# YcgL domain-containing protein BW247_15695 and a nanobody, one mutation at a time

The target is the bacterial YcgL domain-containing protein BW247_15695: MKCFVYRSERRADTYLYLPRADDFSTVPEALMRVFGKASLALEFELTPARKLAQAEPRQVMESLREQGFYLQMPPANETLI

The binder is a nanobody, and this is the starting design: QVQLVESGGGSVQAGGSLRLSCAASGNTSSILNFGWFRQAPGKEREGVAALLILIDETYYADSVKGRFTVSLDNAKNTVYLQMNSLKPEDTALYYCAATRTFVARNVLRSSRYDYWGQGTQVTVSA

The predicted pose of the binder on its target:
């Protein structure tokens, strides 16, 4: 599936993944207020085999399917691979 | 990992109140949602309340709305369920649940949650 990744201006190392470019309609307004201004950082093809630095590809795909977005928060401990 | 331990269950007469506690331990800083669930004998587990930490929003099943309140004490990593105006129908084993995924849709579905406590019994007598 196609994936569009947006960086938060307000919160460091915080990203939103969307299935369609610039379509934030599925993201709760309260979350957008916390996330702040979004800028497109990356687009790519997401597959179950795709290696992501700080996310599990199957979890991202499930979240995109179930609610139309995936929120990536900064890692609390840098032992996550 | 995250461990969840519920406490505060017990027996109370109808109309009474109880406060359940859920102490979270382990790698708790990345939890984004908490939920309370219950299961009565012979029934399926049902969602009762949810707390979306990042946006400070709470959700309740219709059967408990106005009577139950979920809250979080960040300093103690403890989630509470204040249960007021208890009814015999509230009798159940109550579970605390948590997830690291930000979930904003169907937040009272048990499949949304990765970590579960052992449960605490609440019995409400007529």
């Amino acid at each position: 599936m196609k994936c569009f990744v947006y960086r938060s201006e307000r919160r460091a190392d915080t990203y939103l993944y969307l299935p369609r470019a610039d379509d934030f309609s599925t993201v709760p307004e309260a979350l957008m207020r916390v996330f702040g201004k979004a800028s497109l950082a990356l687009e790519f093809e997401l597959t179950p085999a795709r290696k992501l630095a700080q996310a599990e590809p199957r979890q991202v795909m499930e979240s995109l399917r179930e609610q139309g977005f995936y929120l990536q928060m900064p890692p609390a401990n840098e032992t996550l691979i | 990992q995250v461990q969840l331990v519920e406490s505060g269950g017990g027996s109370v007469q109808a109309g009474g109140s109880l406060r359940l506690s859920c102490a979270a331990s382990g790698n708790t800083s990345s939890i984004l949602n908490f939920g309370w669930f219950r299961q009565a004998p012979g029934k399926e587990r049902e969602g009762v309340a949810a707390l979306l930490i990042l946006i400070d929003e709470t959700y309740y099943a219709d059967s408990v709305k106005g009577r139950f309140t979920v809250s979080l004490d960040n300093a103690k990593n403890t989630v509470y369920l204040q249960m007021n105006s208890l009814k015999p129908e509230d009798t159940a084993l109550y579970y605390c649940a948590a997830t690291r995924t930000f979930v904003a849709r169907n937040v009272l579905r048990s499949s949304r949650y990765d970590y579960w406590g052992q449960g605490t019994q609440v019995t409400v007598s007529a």

Every structure and binding effect described here is computed, not measured, and may be wrong. Numbers simply count along each chain, without an antibody numbering scheme.

## CDR1 and the start of CDR3

Step 1 makes two mutations in the binder: S to Q at position 30, in CDR1, and T to I at position 101, in CDR3. Predicted affinity increases, so the pair becomes the baseline. S30 has no steady contact with the target, whereas Q30's side chain hydrogen-bonds to the backbone of the target's P74 and lies against its A76. At 101, T hydrogen-bonds to the target's Q59; I gives up that bond and rests on Q59 instead. Probably the larger side chains simply offer more contact, but the two mutations arrive together and can't be ranked.

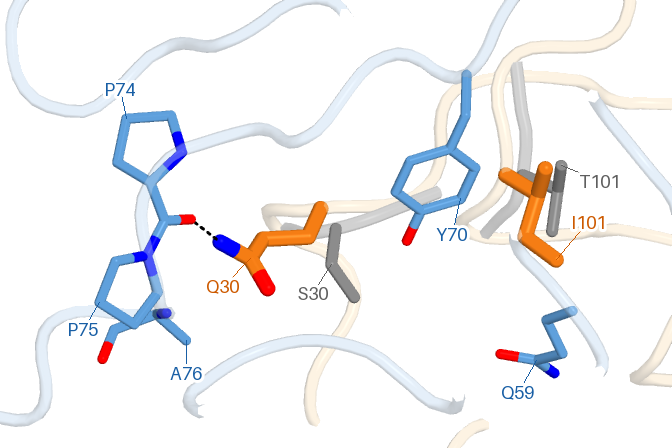
Close-up of S to Q at position 30 and T to I at position 101, with target residues Q59, Y70, P74, P75 and A76. Dashes in these pictures mark polar contacts in a single prediction; only those that persist from model to model count as bonds in the text.

Step 2 is R to N at position 112, late in CDR3. Predicted affinity is about the same, and the baseline stays. R112 presses against the target's E66 and pairs with its negative charge; N112 has no steady contact. N carries no charge, so the salt bridge must go, yet the calculation hardly notices. Perhaps this contact adds little to the whole.

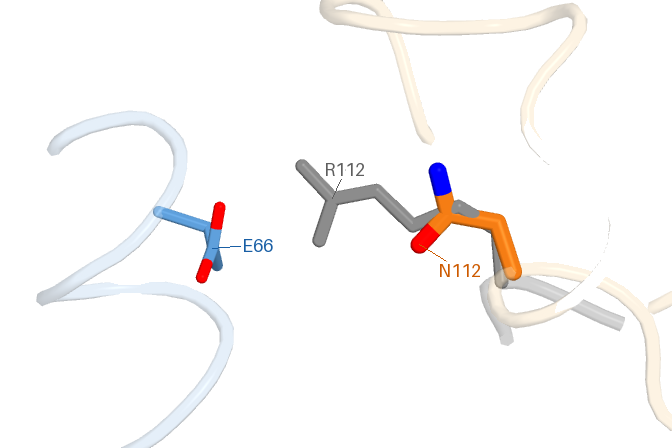
Close-up of R to N at position 112, with target residue E66.

Step 3 changes all three loops: Q to M at position 30, I to W at position 55 in CDR2, and I to V at position 101. The trio is strongly disfavored by the calculation, and the baseline stays. Before the change, Q30 reaches the target's P74 and A76, I55 sits against A30 and L31 on a target helix, and I101 covers Q59. Afterward the model can't place these side chains reliably, so the contacts don't explain the loss, nor do they say which mutation matters most.

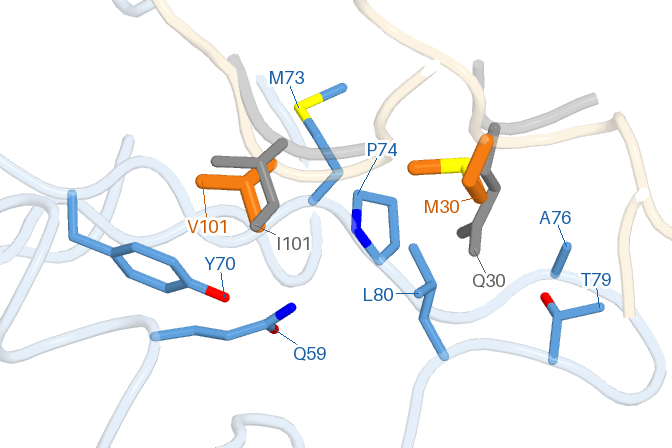
Close-up of Q to M at position 30 and I to V at position 101, with target residues Q59, Y70, M73, P74, A76, T79 and L80.

## CDR3 beside Q67 and E66

Step 4 is a single mutation in CDR3, R to N at position 105. The design is predicted to bind far more weakly, and the baseline stays. Both R105 and N105 lie against the target's Q67, so the listed contact survives and doesn't account for the drop. What does change is the side chain: N is shorter and has no positive charge, which may be what this position misses.

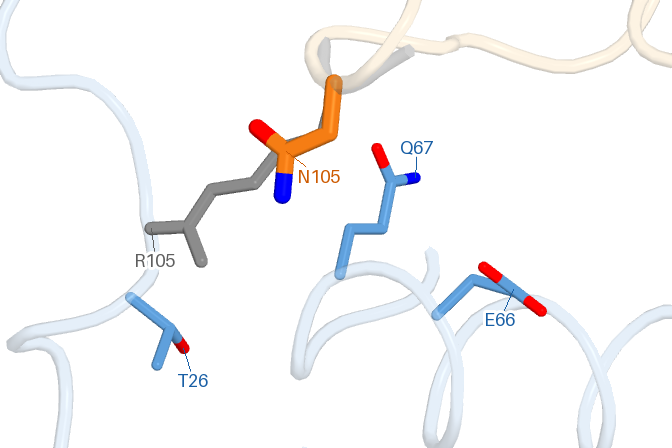
Close-up of R to N at position 105, with target residues T26, E66 and Q67.

Step 5 combines S to A at position 29 in CDR1, E to H at position 57 in CDR2, and R to G at position 109 in CDR3. The calculation sees no real difference, and the baseline stays. Position 29 grazes the target's A76 before and after, and position 57 likewise grazes A30. The visible change is at 109, where R forms a salt bridge with the target's E66 and G, with no side chain to offer, makes no steady contact. That loss looks tolerable here, though a small gain elsewhere in the trio could be hiding a cost.

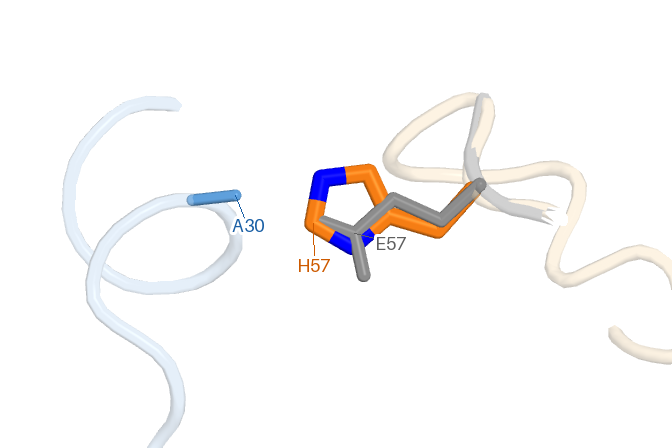
Close-up of E to H at position 57, with target residue A30.

## From M73 across to Q67

Step 6 brings N to V at position 27 and L to I at position 32, both in CDR1, with I to R at position 101. Binding is predicted to be far weaker, and the baseline stays. V27 loses a slight touch on the target's E78, while I32 still rests on M73 as L32 does. R101 only brushes the target's Q59 and E62, where I101 covers Q59. Farther along CDR3, A104 loses P28, and R109 and R112 lose E66. A long charged side chain may fit poorly where a compact nonpolar one sat, but the three mutations aren't separated.

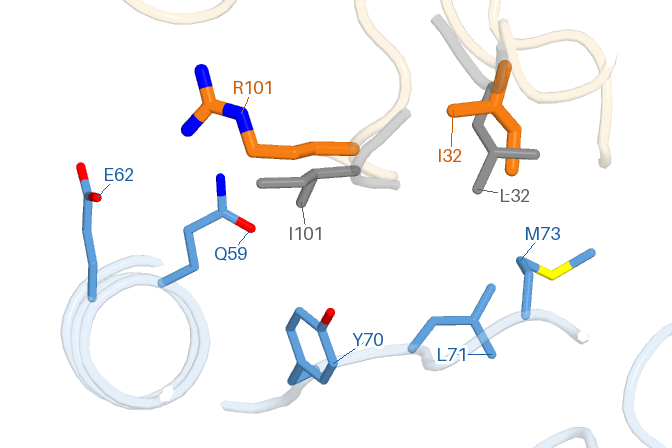
Close-up of L to I at position 32 and I to R at position 101, with target residues Q59, E62, Y70, L71 and M73.

Step 7 pairs Q to R at position 30 with I to T at position 101. Predicted affinity decreases, plainly though less drastically than in the step before, and the baseline stays. R30's side chain keeps the hydrogen bond to the backbone of the target's P74 but trades A76 for M73, and the binder's L32 loses its own hold on M73. T101 hydrogen-bonds to Q59 again, as in the starting design. That polar contact may not make up for the nonpolar surface of I, though R30 could equally be at fault.

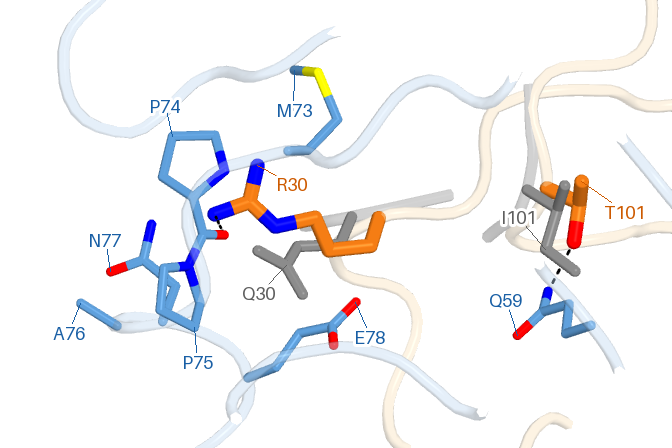
Close-up of Q to R at position 30 and I to T at position 101, with target residues Q59, M73, P74, P75, A76, N77 and E78.

Step 8 joins L to Q at position 32 with two CDR3 mutations, V to I at position 103 and R to K at position 105. The trio is favored by the calculation and becomes the new baseline. The contacts give a mixed account. Q32 merely grazes the target's M73, where L32 rests on it, and R112 loses its salt bridge with E66. Position 103 brushes Q67 before and after. K105 stays against Q67, and its backbone now hydrogen-bonds to that residue. K keeps the positive charge and most of the length of R, which may be why this swap is accepted where N was not, but the gain belongs to the trio.

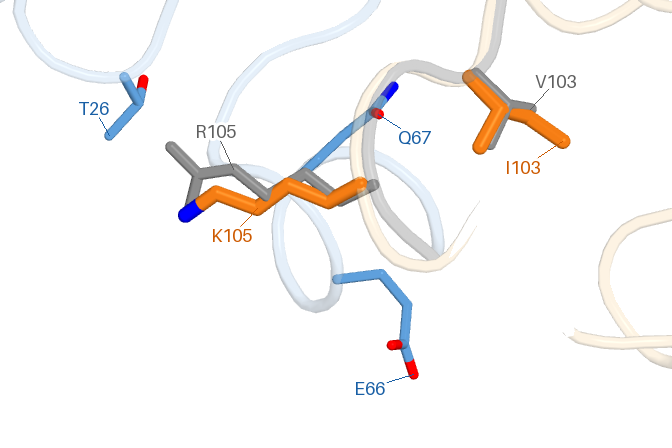
Close-up of V to I at position 103 and R to K at position 105, with target residues T26, E66 and Q67.

## D56 in CDR2 and R100 in CDR3

Step 9 is D to S at position 56. Predicted affinity stays level, and so does the baseline. Neither D56 nor S56 has a steady contact with the target, so swapping a charged side chain for a small polar one probably has little to act on.

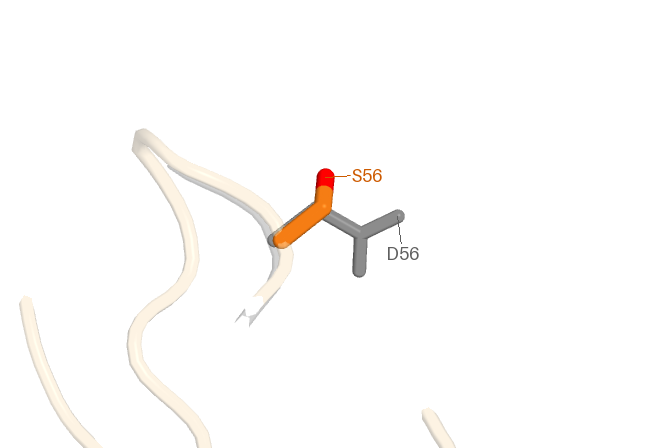
Close-up of D to S at position 56, with no target residue near enough to be drawn.

Step 10 is R to M at position 100. Again the calculation finds next to no change, and the baseline is kept. R100 makes no steady contact with the target, and neither does M100. Losing a positive charge appears to matter little here, in contrast to position 105.

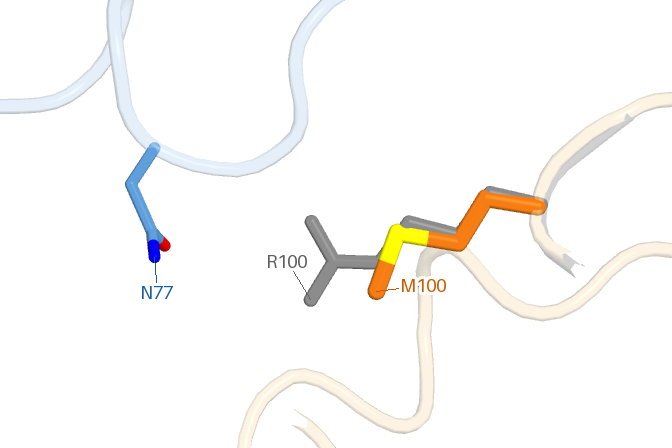
Close-up of R to M at position 100, with target residue N77.

## Position 103 and its neighbors

Step 11 is one mutation, I to W at position 103. The design is predicted to bind more tightly, and W103 joins the baseline. I103 only brushes the target's Q67; W103 spreads over E62, S63, E66 and Q67, all on one target helix. R112 regains its salt bridge with E66, while K105 loses its backbone hydrogen bond to Q67. The likely reason is size: a broad aromatic side chain can cover a stretch of helix that I can't. Because the mutation is made alone, the gain is its own.

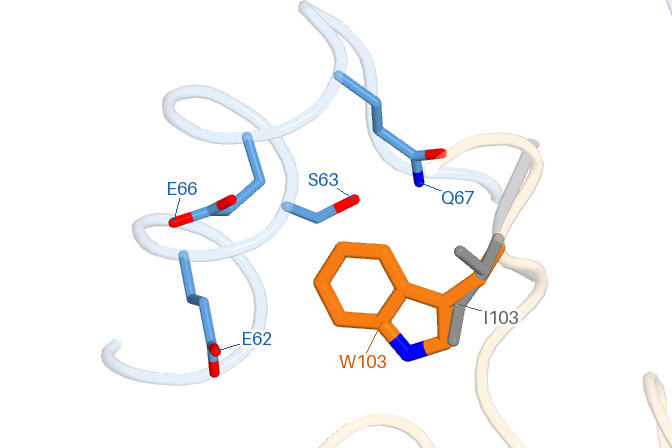
Close-up of I to W at position 103, with target residues E62, S63, E66 and Q67.

Step 12 changes F to S at position 102, A to L at position 104, and R to F at position 109. The result is strongly disfavored by the calculation, and the baseline stays. In that baseline F102 fills a nonpolar patch of the target made by L31, F69 and L71, A104 sits on P28, and R109 pairs with E66. The backbones of 102 and 104 both hydrogen-bond to Q67. With the mutations, no placement can be trusted. A small polar S is a poor match for a greasy patch, but blame can't be divided among the three.

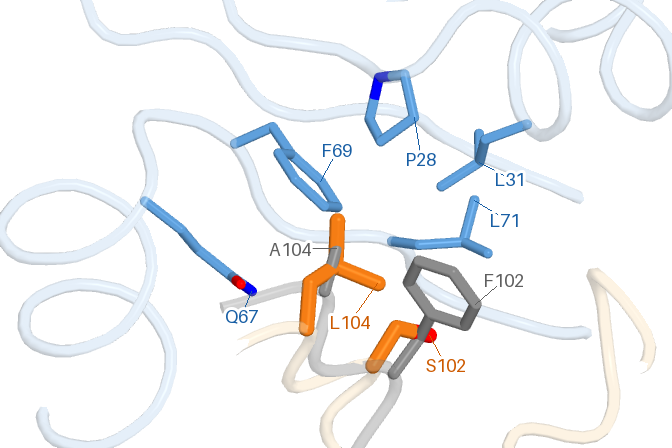
Close-up of F to S at position 102 and A to L at position 104, with target residues P28, L31, Q67, F69 and L71.

Step 13 takes I to T at position 101, W to A at position 103, and R to G at position 112. Predicted affinity falls sharply, and the baseline stays. T101 only grazes the target's Q59 and Y70, A103 shrinks back to a touch on Q67, and G112 loses the salt bridge with E66. Cutting W down to A removes most of the surface covering the helix, which is probably a large part of the loss, though not provably all of it.

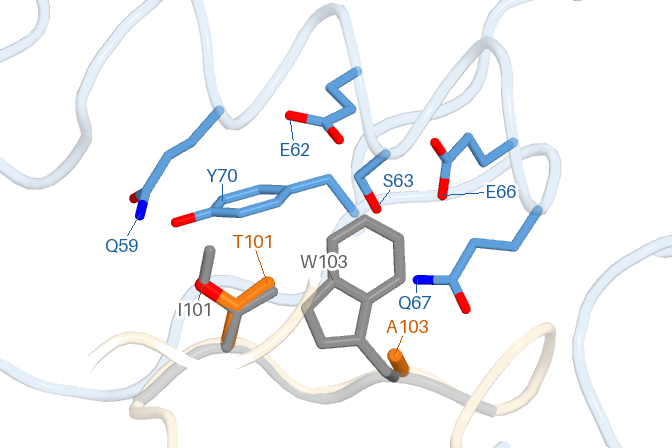
Close-up of I to T at position 101 and W to A at position 103, with target residues Q59, E62, S63, E66, Q67 and Y70.

## F102 and the residues around it

Step 14 pairs E to Y at position 57 with F to A at position 102. The design is predicted to bind far more weakly, and the baseline stays. Y57 actually gains contact, settling on the target's A30. A102 keeps the backbone hydrogen bond to Q67 and some contact with L71, but loses L31 and F69. The small side chain probably leaves the nonpolar patch underfilled, and the extra contact at 57 doesn't rescue the pair.

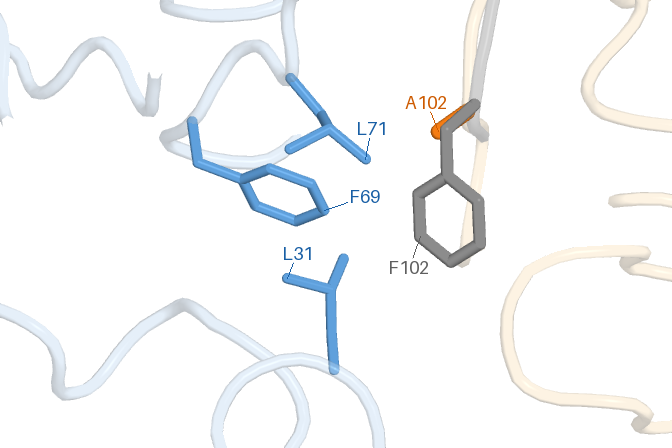
Close-up of F to A at position 102, with target residues L31, F69 and L71.

Step 15 tries F to L at position 102 and W to M at position 103. This pair, too, is heavily disfavored by the calculation, leaving the baseline in place. L102 keeps its backbone hydrogen bond to the target's Q67 but touches only F69 of the patch, and M103 reaches only Q67. Both replacements are nonpolar, so greasiness alone seems not to be enough; the broad aromatic rings may be what counts.

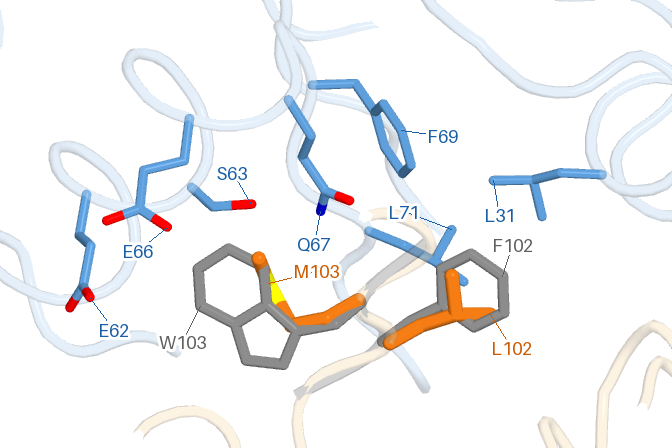
Close-up of F to L at position 102 and W to M at position 103, with target residues L31, E62, S63, E66, Q67, F69 and L71.

Step 16 pairs A to L at position 104 with N to H at position 106. Predicted affinity drops by a wide margin, and the baseline stays. Yet L104 keeps both the contact with the target's P28 and the backbone hydrogen bond to Q67, and position 106 brushes E66 either way. Nearby, Q32 gains M73, L54 shifts from M73 to L31, and R112 pairs with E62. These contacts don't explain so large a loss; crowding by the bulkier L is one possibility.

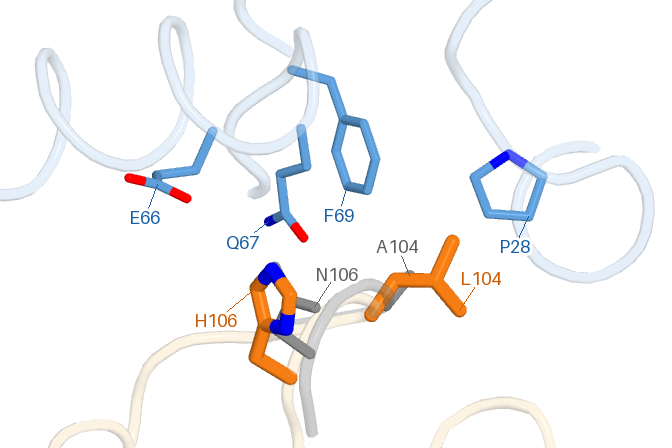
Close-up of A to L at position 104 and N to H at position 106, with target residues P28, E66, Q67 and F69.

## CDR1 near A76

Step 17 is S to A at position 29. Predicted affinity barely moves, and the baseline stands. S29 just grazes the target's A76, and A29 loses even that. So slight a contact probably has little to give.

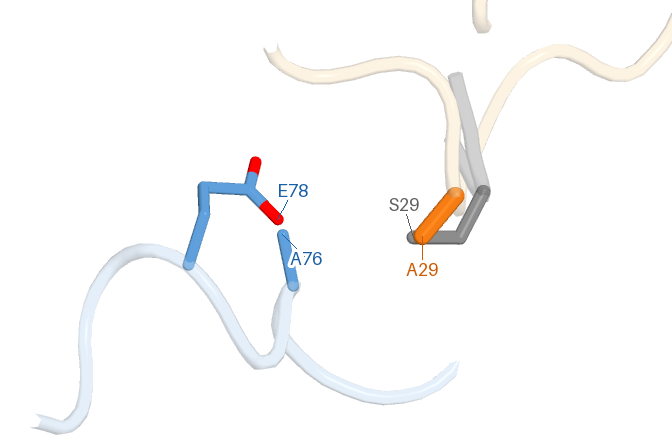
Close-up of S to A at position 29, with target residues A76 and E78.

The best design overall is therefore the baseline from step 11, predicted to bind far more tightly than the start. It carries Q30, Q32, I101, W103 and K105: QVQLVESGGGSVQAGGSLRLSCAASGNTSQIQNFGWFRQAPGKEREGVAALLILIDETYYADSVKGRFTVSLDNAKNTVYLQMNSLKPEDTALYYCAATRIFWAKNVLRSSRYDYWGQGTQVTVSA

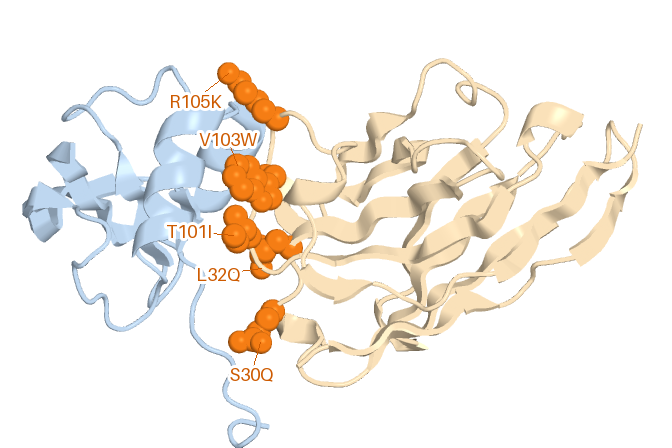
The whole final complex, target pale blue and binder pale orange, with the side chains that differ from the start as orange spheres.

## What this target wants from a binder

The predictions favor a CDR3 that presses large aromatic side chains onto the target. Position 102 wants F, against the nonpolar patch of L31, F69 and L71. S, A and L each come with a steep predicted loss, though always alongside other mutations. Position 103 wants W, lying along the helix from E62 to Q67. This is the clearest lesson, since the gain comes from a single mutation; avoid trimming it to A or M, which both appear in failing combinations.

Around these two, smaller choices matter. Position 101 seems to prefer I against Q59, while V, R and T all appear in weaker combinations. Position 104 is best left as A, since L fails twice in company. Position 105 calls for a long, positively charged side chain: N alone is costly, while K arrives within a favored trio.

In CDR1, Q at position 30 belongs to a favored pair, and M and R to disfavored sets. Q at position 32 is accepted, but its own share is unknown. In CDR2, L54 and I55 supply nonpolar contact with the target's V34, M73, A30 and L31; W at 55 appears only in a failing trio.

The positive charges facing E66 look less critical than they appear. Losing R112 alone changes little, and losing R109 is tolerated within a trio, although both tests predate W103. Finally, mutations at positions 29, 56 and 100 do little by themselves, so the predictions favor spending effort where the binder truly meets the target.